Researcher: The target is a cysteine-rich CPCC domain-containing protein from Actinomycetes.

Target sequence: MDTPAKYPCPCCGHRTYTERPGSYEICSVCFWEDDDIQLRWPDRPGGANSLSLIDAQRAYAEMGAMEYRFTGIVRMAAPDEPLDDGWRPIDLTVDDFEPMGTGHAPWPADPTALYWWRPTFWRRRS

Starting nanobody, numbered sequentially along the chain: QVQLVESGGGLVQAGGSLRLSCAASGRTSSIDLVGWFRQAPGKERDIVAAIKRRRGKAYYADSVKGRFTISRDNAKNTVYLQMNSLKPEDTAVYYCNAEYVDDETYEYYDSWGQGTQVTVSS

Modelled complex:
């Protein structure tokens, strides 16, 4: 019986990570590497992952991996790897992400505040 | 730039073993991922195994788990694929792929080797 406390992969939504954002763990379900730069700026390619998070989400939905070349090395989510509560892909019409450029806000103290689908999302209007 | 040279392919009987080598030269300190892919006649190129720099965990296609082992020798800038218990369906051209990022520009690049033939006879 493995330890519980699993964190969601932002590409596929399944709780496959054992550490908070920025761990560089690779999701066994979709092969997304946990790069918190690409989570904070999800339209940025060329981090730990060649695709941006937004493009990786599309690839996962279409072919079952964050990139076609990894489809043979990933697996289906295990029963103890459920979707995070309220999970959904990024929707730029409602999700407010900081633009990449000059003068960035400090990083949130709790990096799980970067999870756009949660009520605790750090940029959620209140 | 990174250049890759594969070696170690050949003809082997089913149940046998081979060790493939992928020697890297050039900007090898920038390499983040090394993968082995294979392409059988009439099929698309499929990933077989991969290893990432930061966590060092190896990943395998289901068809090779328990039989193949990917490993890295950083002193020699070489990645190996140890292939045991070979089956006729392992017959393919095996390609090494290295992905790397430029630390200054954050641009993402990859390089492929020319491939090495592995033929497994029954």
């Amino acid at each position: 019986m493995d330890t519980p406390a699993k964190y969601p992969c932002p590409c596929c939504g399944h709780r496959t990570y054992t550490e908070r954002p920025g761990s560089y763990e690779i999701c066994s379900v979709c092969f997304w590497e946990d790069d918190d730069i690409q989570l904070r700026w999800p339209d940025r390619p060329g981090g730990a992952n060649s695709l941006s998070l937004i493009d990786a989400q599309r690839a996962y939905a279409e072919m079952g991996a964050m990139e076609y070349r990894f489809t043979g090395i990933v697996r289906m989510a295990a029963p103890d790897e459920p979707l995070d509560d309220g999970w959904r892909p990024i929707d730029l019409t409602v999700d407010d992400f900081e633009p990449m450029g000059t003068g960035h806000a400090p990083w949130p103290a709790d990096p799980t505040a970067l999870y756009w689908w949660r009520p605790t999302f750090w940029r959620r209007r209140s | 730039q990174v250049q890759l040279v594969e070696s170690g392919g050949g003809l082997v009987q089913a149940g046998g073993s081979l060790r493939l080598s992928c020697a890297a030269s050039g900007r090898t300190s920038s390499i983040d991922l090394v993968g082995w892919f294979r392409q059988a006649p009439g099929k698309e190129r499929d990933i077989v195994a991969a290893i990432k720099r930061r966590r060092g965990k190896a990943y395998y296609a289901d068809s090779v788990k328990g039989r193949f082992t990917i490993s890295r020798d950083n002193a020699k800038n070489t990645v190996y694929l140890q292939m045991n218990s070979l089956k006729p369906e392992d017959t393919a051209v095996y390609y090494c792929n290295a992905e790397y990022v430029d630390d200054e520009t954050y641009e993402y690049y990859d390089s492929w080797g020319q491939g090495t033939q592995v033929t497994v006879s029954s």

Modeller: All structures and binding effects here are predictions, and experiments might show something different.

Researcher: What does Leu33Ala/Tyr108Ala do to the nanobody?

Modeller: Leu33 in CDR1 rests on target Phe70, and Tyr108 in CDR3 on target Gly46, Asn49 and Ser50. Predicted binding is essentially unchanged. Ala33 only grazes target Arg69 and Ala108 keeps Ser50, while binder Asp32 gains hydrogen bonds to Ser50 that may offset the lost packing. The starting design remains the baseline.

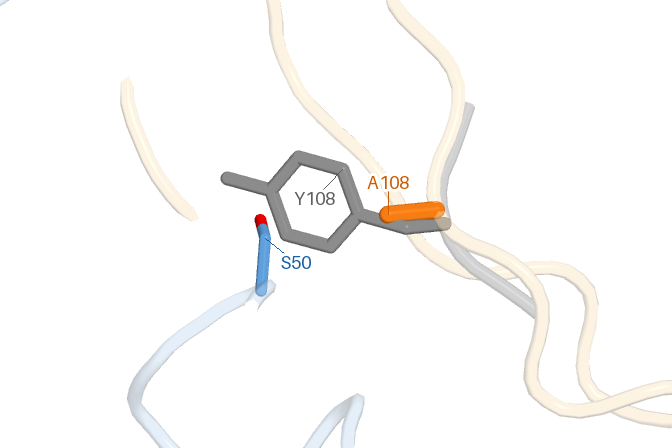
Tyr108Ala beside target Ser50, with the old binder overlaid on the new pose, the old side chain gray, the new orange and the target blue. Each close-up shows one of several predicted models, with close polar atoms joined by dashes; the text counts only contacts that most of the models share.

Researcher: And Tyr106Asn, also in CDR3?

Modeller: Tyr106 only brushes target Arg44 and Gly46. The mutant ranks about the same and is set aside. Asn106 still grazes Gly46, so the ring probably contributes little in this pose.

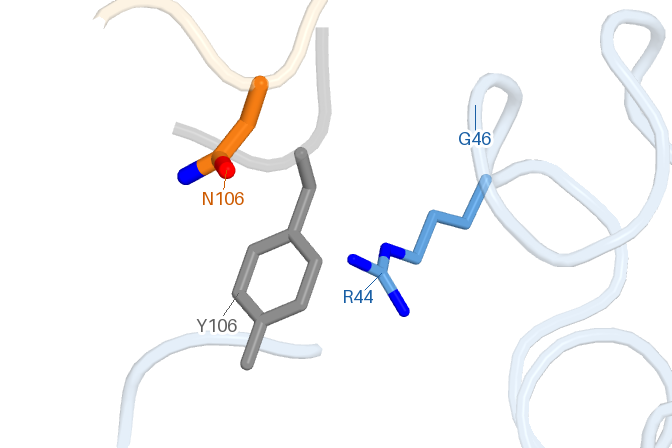
Tyr106Asn with target Arg44 and Gly46.

Researcher: What about Arg53Trp/Tyr109Glu?

Modeller: Neither Arg53 in CDR2 nor Tyr109 in CDR3 has a steady target contact. Predicted binding is improved, and this becomes the baseline. The new residues make no steady contact either, but binder Leu33 moves from target Phe70 to Ile26, and binder Lys52 gains a hydrogen bond to the backbone of target Tyr24. The effect seems indirect, and neither substitution can be credited alone.

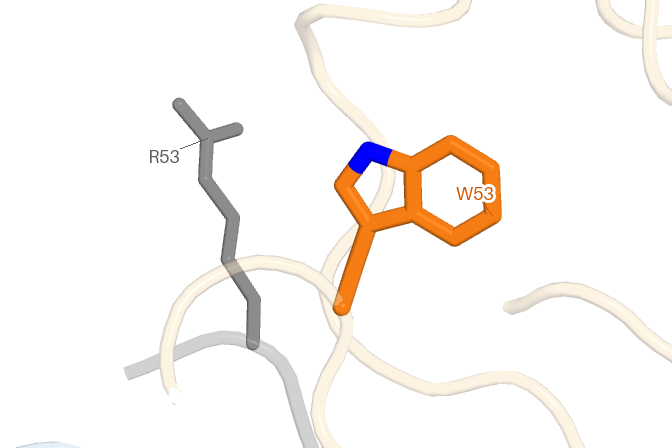
Arg53Trp, with the old binder overlaid on the new pose and no target residue near enough to draw.

Researcher: How does Tyr59Phe fare?

Modeller: Tyr59 in CDR2 lies against target Ile26, Phe31 and Ile73 and hydrogen-bonds to the Ile26 backbone. Computed binding goes down, so Tyr59 stays. Phe59 keeps the packing on Ile26 and Phe31 but loses the hydrogen bond and Ile73, and the pose shifts. The hydroxyl may help position the ring on this hydrophobic patch.

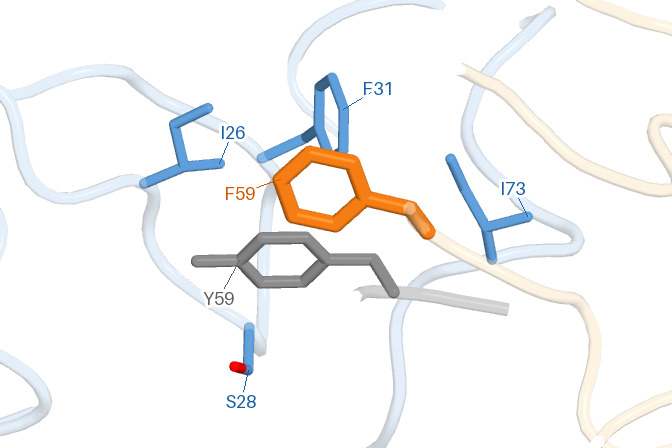
Tyr59Phe with target Ile26, Ser28, Phe31 and Ile73.

Researcher: What happens with Asp32Ala?

Modeller: Asp32 in CDR1 sits near target Glu33, another negative charge. Predicted binding is weaker, and Asp32 is retained. Ala32 has no steady target contact. Removing a repulsion would normally help, so the contacts don't explain this result.

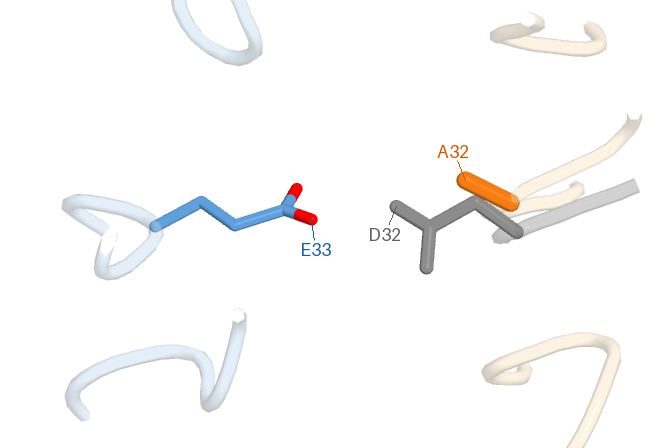
Asp32Ala with target Glu33.

Researcher: And Glu104Tyr?

Modeller: Glu104 in CDR3 makes no lasting contact with the target. Predicted binding is about the same, and the baseline stands. Tyr104 finds no partner either, which probably explains the indifference.

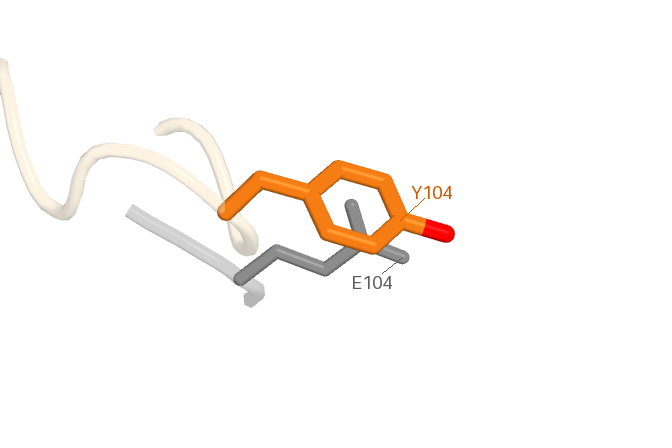
Glu104Tyr, with no target residue near enough to draw.

Researcher: What comes of Leu33Tyr/Tyr108Met?

Modeller: In the baseline, Leu33 touches target Ile26, and Tyr108 lies on target Tyr24, Gly47 and Ala48. The mutant ranks worse and is dropped. Tyr33 reaches target Arg69 and Phe70, hydrogen-bonding to the arginine, while Met108 meets target Ser50 and Leu51. The pose shifts, separating binder Ile47 from Phe70 and binder Tyr59 from target Ile73. Those losses may outweigh the gains, though either substitution could be responsible.

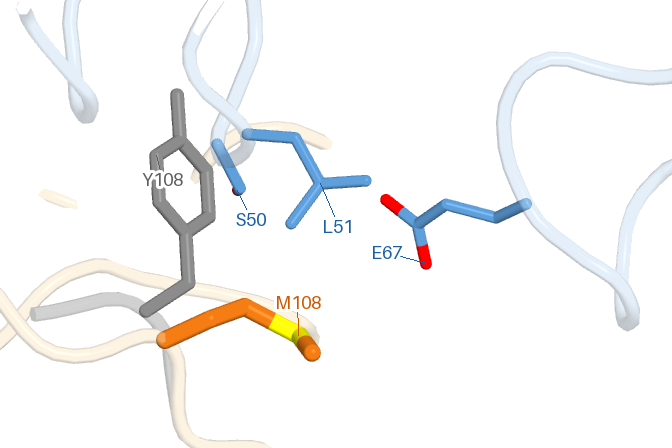
Tyr108Met with target Ser50, Leu51 and Glu67, the old binder overlaid on the new pose.

Researcher: What about Tyr108Leu on its own?

Modeller: It replaces that same ring on target Tyr24, Gly47 and Ala48. Computed binding goes up, and Leu108 joins the baseline. The leucine settles against target Asn49 and Ser50. Binder Glu44 regains a hydrogen bond to target Tyr68, binder Tyr106 reaches target Ile37, and binder Glu99 no longer sits close to the like-charged target Glu33. The benefit may come from this wider adjustment.

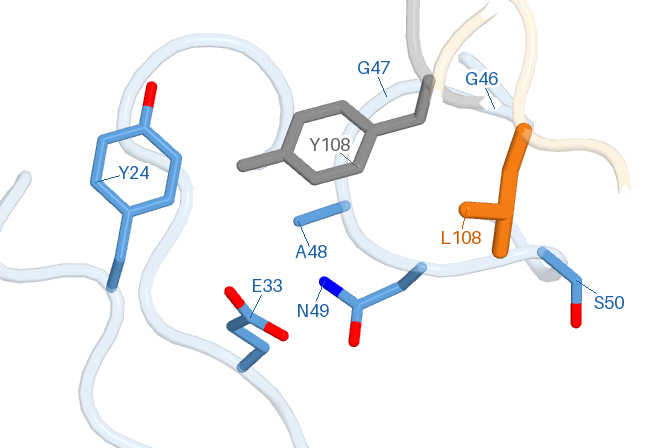
Tyr108Leu with target Tyr24, Glu33 and Gly46 through Ser50.

Researcher: How about Tyr106Gly?

Modeller: Tyr106 now leans on target Ile37 and Arg44, and its backbone hydrogen-bonds to Arg44. Predicted binding is greatly reduced, so the tyrosine stays. The mutant cannot be placed reliably on the target. Glycine removes the packing and may loosen CDR3, whereas the tolerated asparagine kept a side chain and replaced a ring that was scarcely engaged.

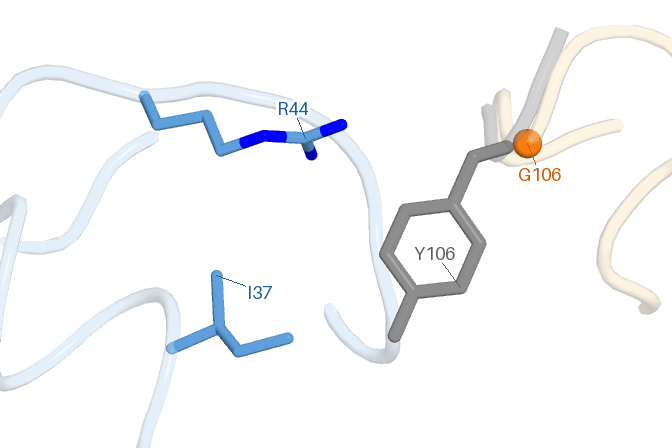
Tyr106Gly overlaid on the baseline's pose, with target Ile37 and Arg44.

Researcher: What does Tyr59Met/Leu108Glu do?

Modeller: Tyr59 covers target Ile26, Phe31 and Ile73, and Leu108 touches target Asn49 and Ser50. This mutant ranks far worse and is discarded. Met59 reaches the same three residues, but the pose shifts, and Glu108, still on Ser50, ends up near target Glu67. Charge repulsion, the missing aromatic ring or both could be to blame.

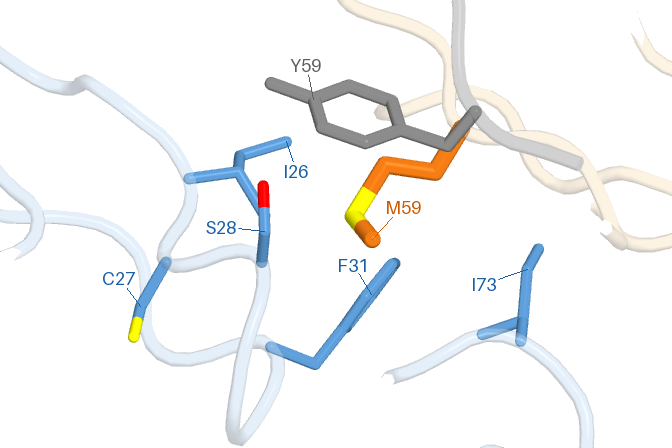
Tyr59Met with target Ile26, Cys27, Ser28, Phe31 and Ile73.

Researcher: And Tyr59Leu alone?

Modeller: Again the tyrosine starts on target Ile26, Phe31 and Ile73. Computed binding goes down sharply, leaving the baseline as it is. Leu59 holds Phe31 and Ile73 but loses Ile26, as does binder Leu33 in the shifted pose. Taken with the phenylalanine and methionine mutants, this suggests that hydrophobicity alone is insufficient and that both ring and hydroxyl matter.

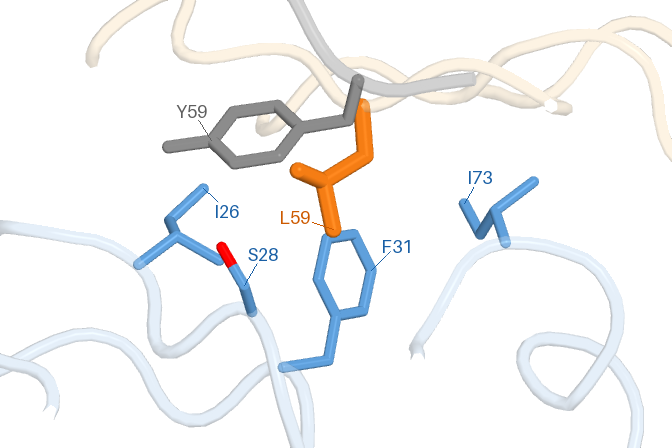
Tyr59Leu with target Ile26, Ser28, Phe31 and Ile73.

Researcher: What is the effect of Ala50Val?

Modeller: Ala50 in CDR2 lightly touches target Phe31 and Ile73. Predicted binding is much weaker, so Ala50 remains. Val50 grazes target Phe70 and Ile73, the pose moves, and binder Lys52 loses its hydrogen bond to target Tyr24. There may be too little room for a branched side chain.

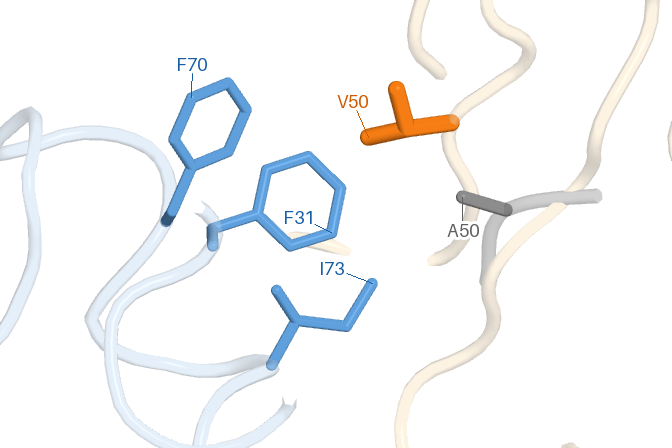
Ala50Val with target Phe31, Phe70 and Ile73.

Researcher: How does Arg55Lys/Leu108Thr compare?

Modeller: Arg55 in CDR2 skims target Ser23 and Glu25, while Leu108 rests on target Asn49 and Ser50. Predicted binding is stronger, and both substitutions enter the baseline. Lys55 has no steady contact. Thr108 keeps the leucine's packing and adds hydrogen bonds to the backbone of target Gly47 and Asn49. A hydroxyl plausibly suits this glycine-rich loop's exposed backbone, but the two substitutions' effects cannot be separated.

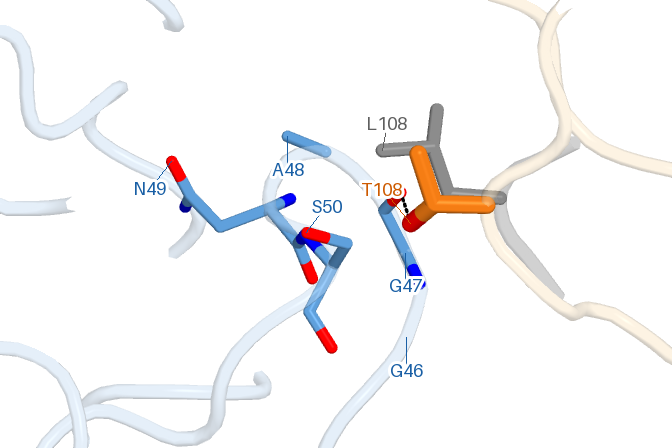
Leu108Thr with target Gly46 through Ser50.

Researcher: And Asp103Glu/Thr108Tyr?

Modeller: Asp103 in CDR3 has no steady partner, and Thr108 makes the loop contacts just described. Predicted binding is roughly unchanged, so the baseline holds. Glu103 also stays free. Tyr108 lies on target Gly46, Asn49 and Ser50 and hydrogen-bonds to target Arg69, while binder Glu44 lets go of target Tyr68. Gains and losses may cancel, and position 108 apparently need not be small.

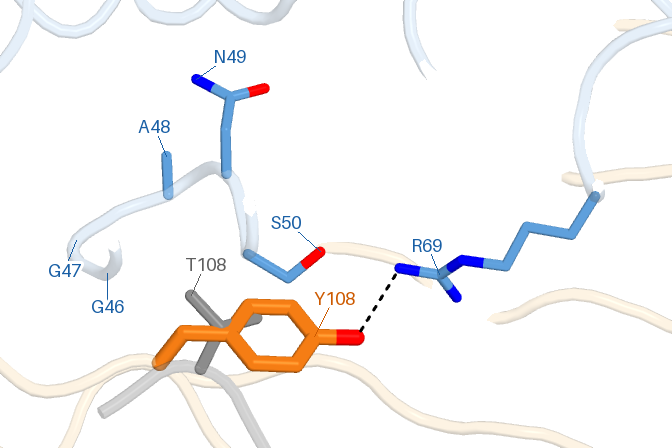
Thr108Tyr with target Gly46 through Ser50 and Arg69.

Researcher: What about Leu33Met/Thr108Ser?

Modeller: Leu33 sits on target Ile26, and Thr108 engages target Gly47, Asn49 and Ser50. The mutant ranks much worse and is not kept. Met33 turns to target Phe31, and Ser108 makes only backbone-to-backbone hydrogen bonds, with target Gly46 and Gly47. Binder Val101 and Tyr106 both lose their packing on Gly47, and Tyr106 also leaves target Arg44. CDR3 seems less well seated, though either substitution could be the cause.

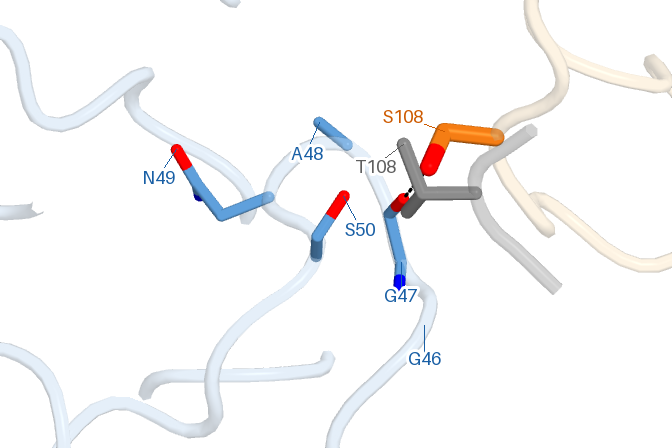
Thr108Ser with target Gly46 through Ser50.

Researcher: What happens with Ala50Gly?

Modeller: This removes the methyl group that brushes target Phe31 and Ile73. Predicted binding is strongly reduced, and alanine is retained. Gly50 only skims Ile73, binder Ile47 loses target Gly72, and binder Tyr106 loses target Arg44 and Gly47. Given the valine result, alanine may be just large enough to fill the space and steady the backbone without crowding.

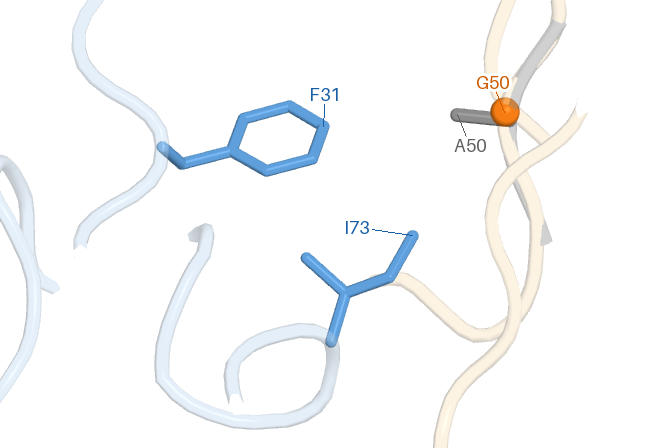
Ala50Gly with target Phe31 and Ile73.

Researcher: Which design is best overall?

Modeller: The one carrying Arg53Trp/Arg55Lys/Tyr108Thr/Tyr109Glu. It ranks far better than the start, and its interface is predicted with confidence.

Final sequence: QVQLVESGGGLVQAGGSLRLSCAASGRTSSIDLVGWFRQAPGKERDIVAAIKWRKGKAYYADSVKGRFTISRDNAKNTVYLQMNSLKPEDTAVYYCNAEYVDDETYETEDSWGQGTQVTVSS

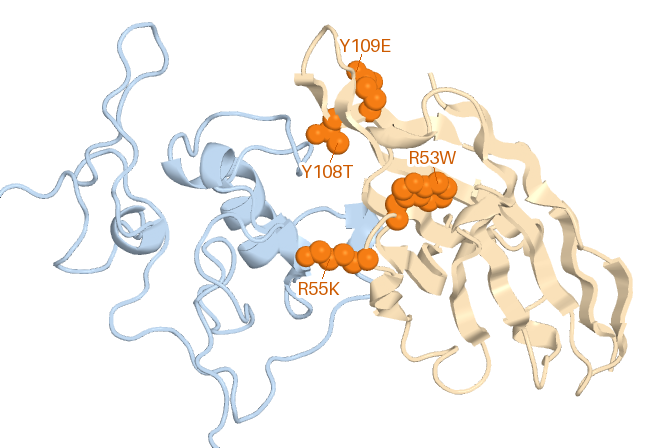
The final complex, with the target pale blue, the binder pale orange and the side chains that differ from the start as orange spheres.

Researcher: So what does this target want from a binder?

Modeller: The predictions favor covering target Ile26, Phe31 and Ile73 with a tyrosine at binder position 59, with Ala50 nearby, Leu33 on Ile26, and framework Ile47 on target Phe70, Gly72 and Ile73. Polar contacts accompany this packing, though none of the following is probed by substitution. Binder Lys52 pairs with target Glu33 and the Tyr24 backbone, binder Glu99 and Asp110 form salt bridges with target Arg69, and binder Glu44 hydrogen-bonds to target Tyr68.

Along the target loop from Arg44 to Ser50, the predictions favor packing by binder Val101 and Tyr106, plus an uncharged residue at 108 that rests on Asn49 and Ser50. Threonine also bonds to the backbone there, although tyrosine ranks similarly in a double mutant. The substitutions to avoid are replacements of Tyr59, valine or glycine at 50, glycine at 106 and alanine at 32. Glutamate, methionine or serine at 108 and tyrosine or methionine at 33 are also suspect, but appear only in double mutants.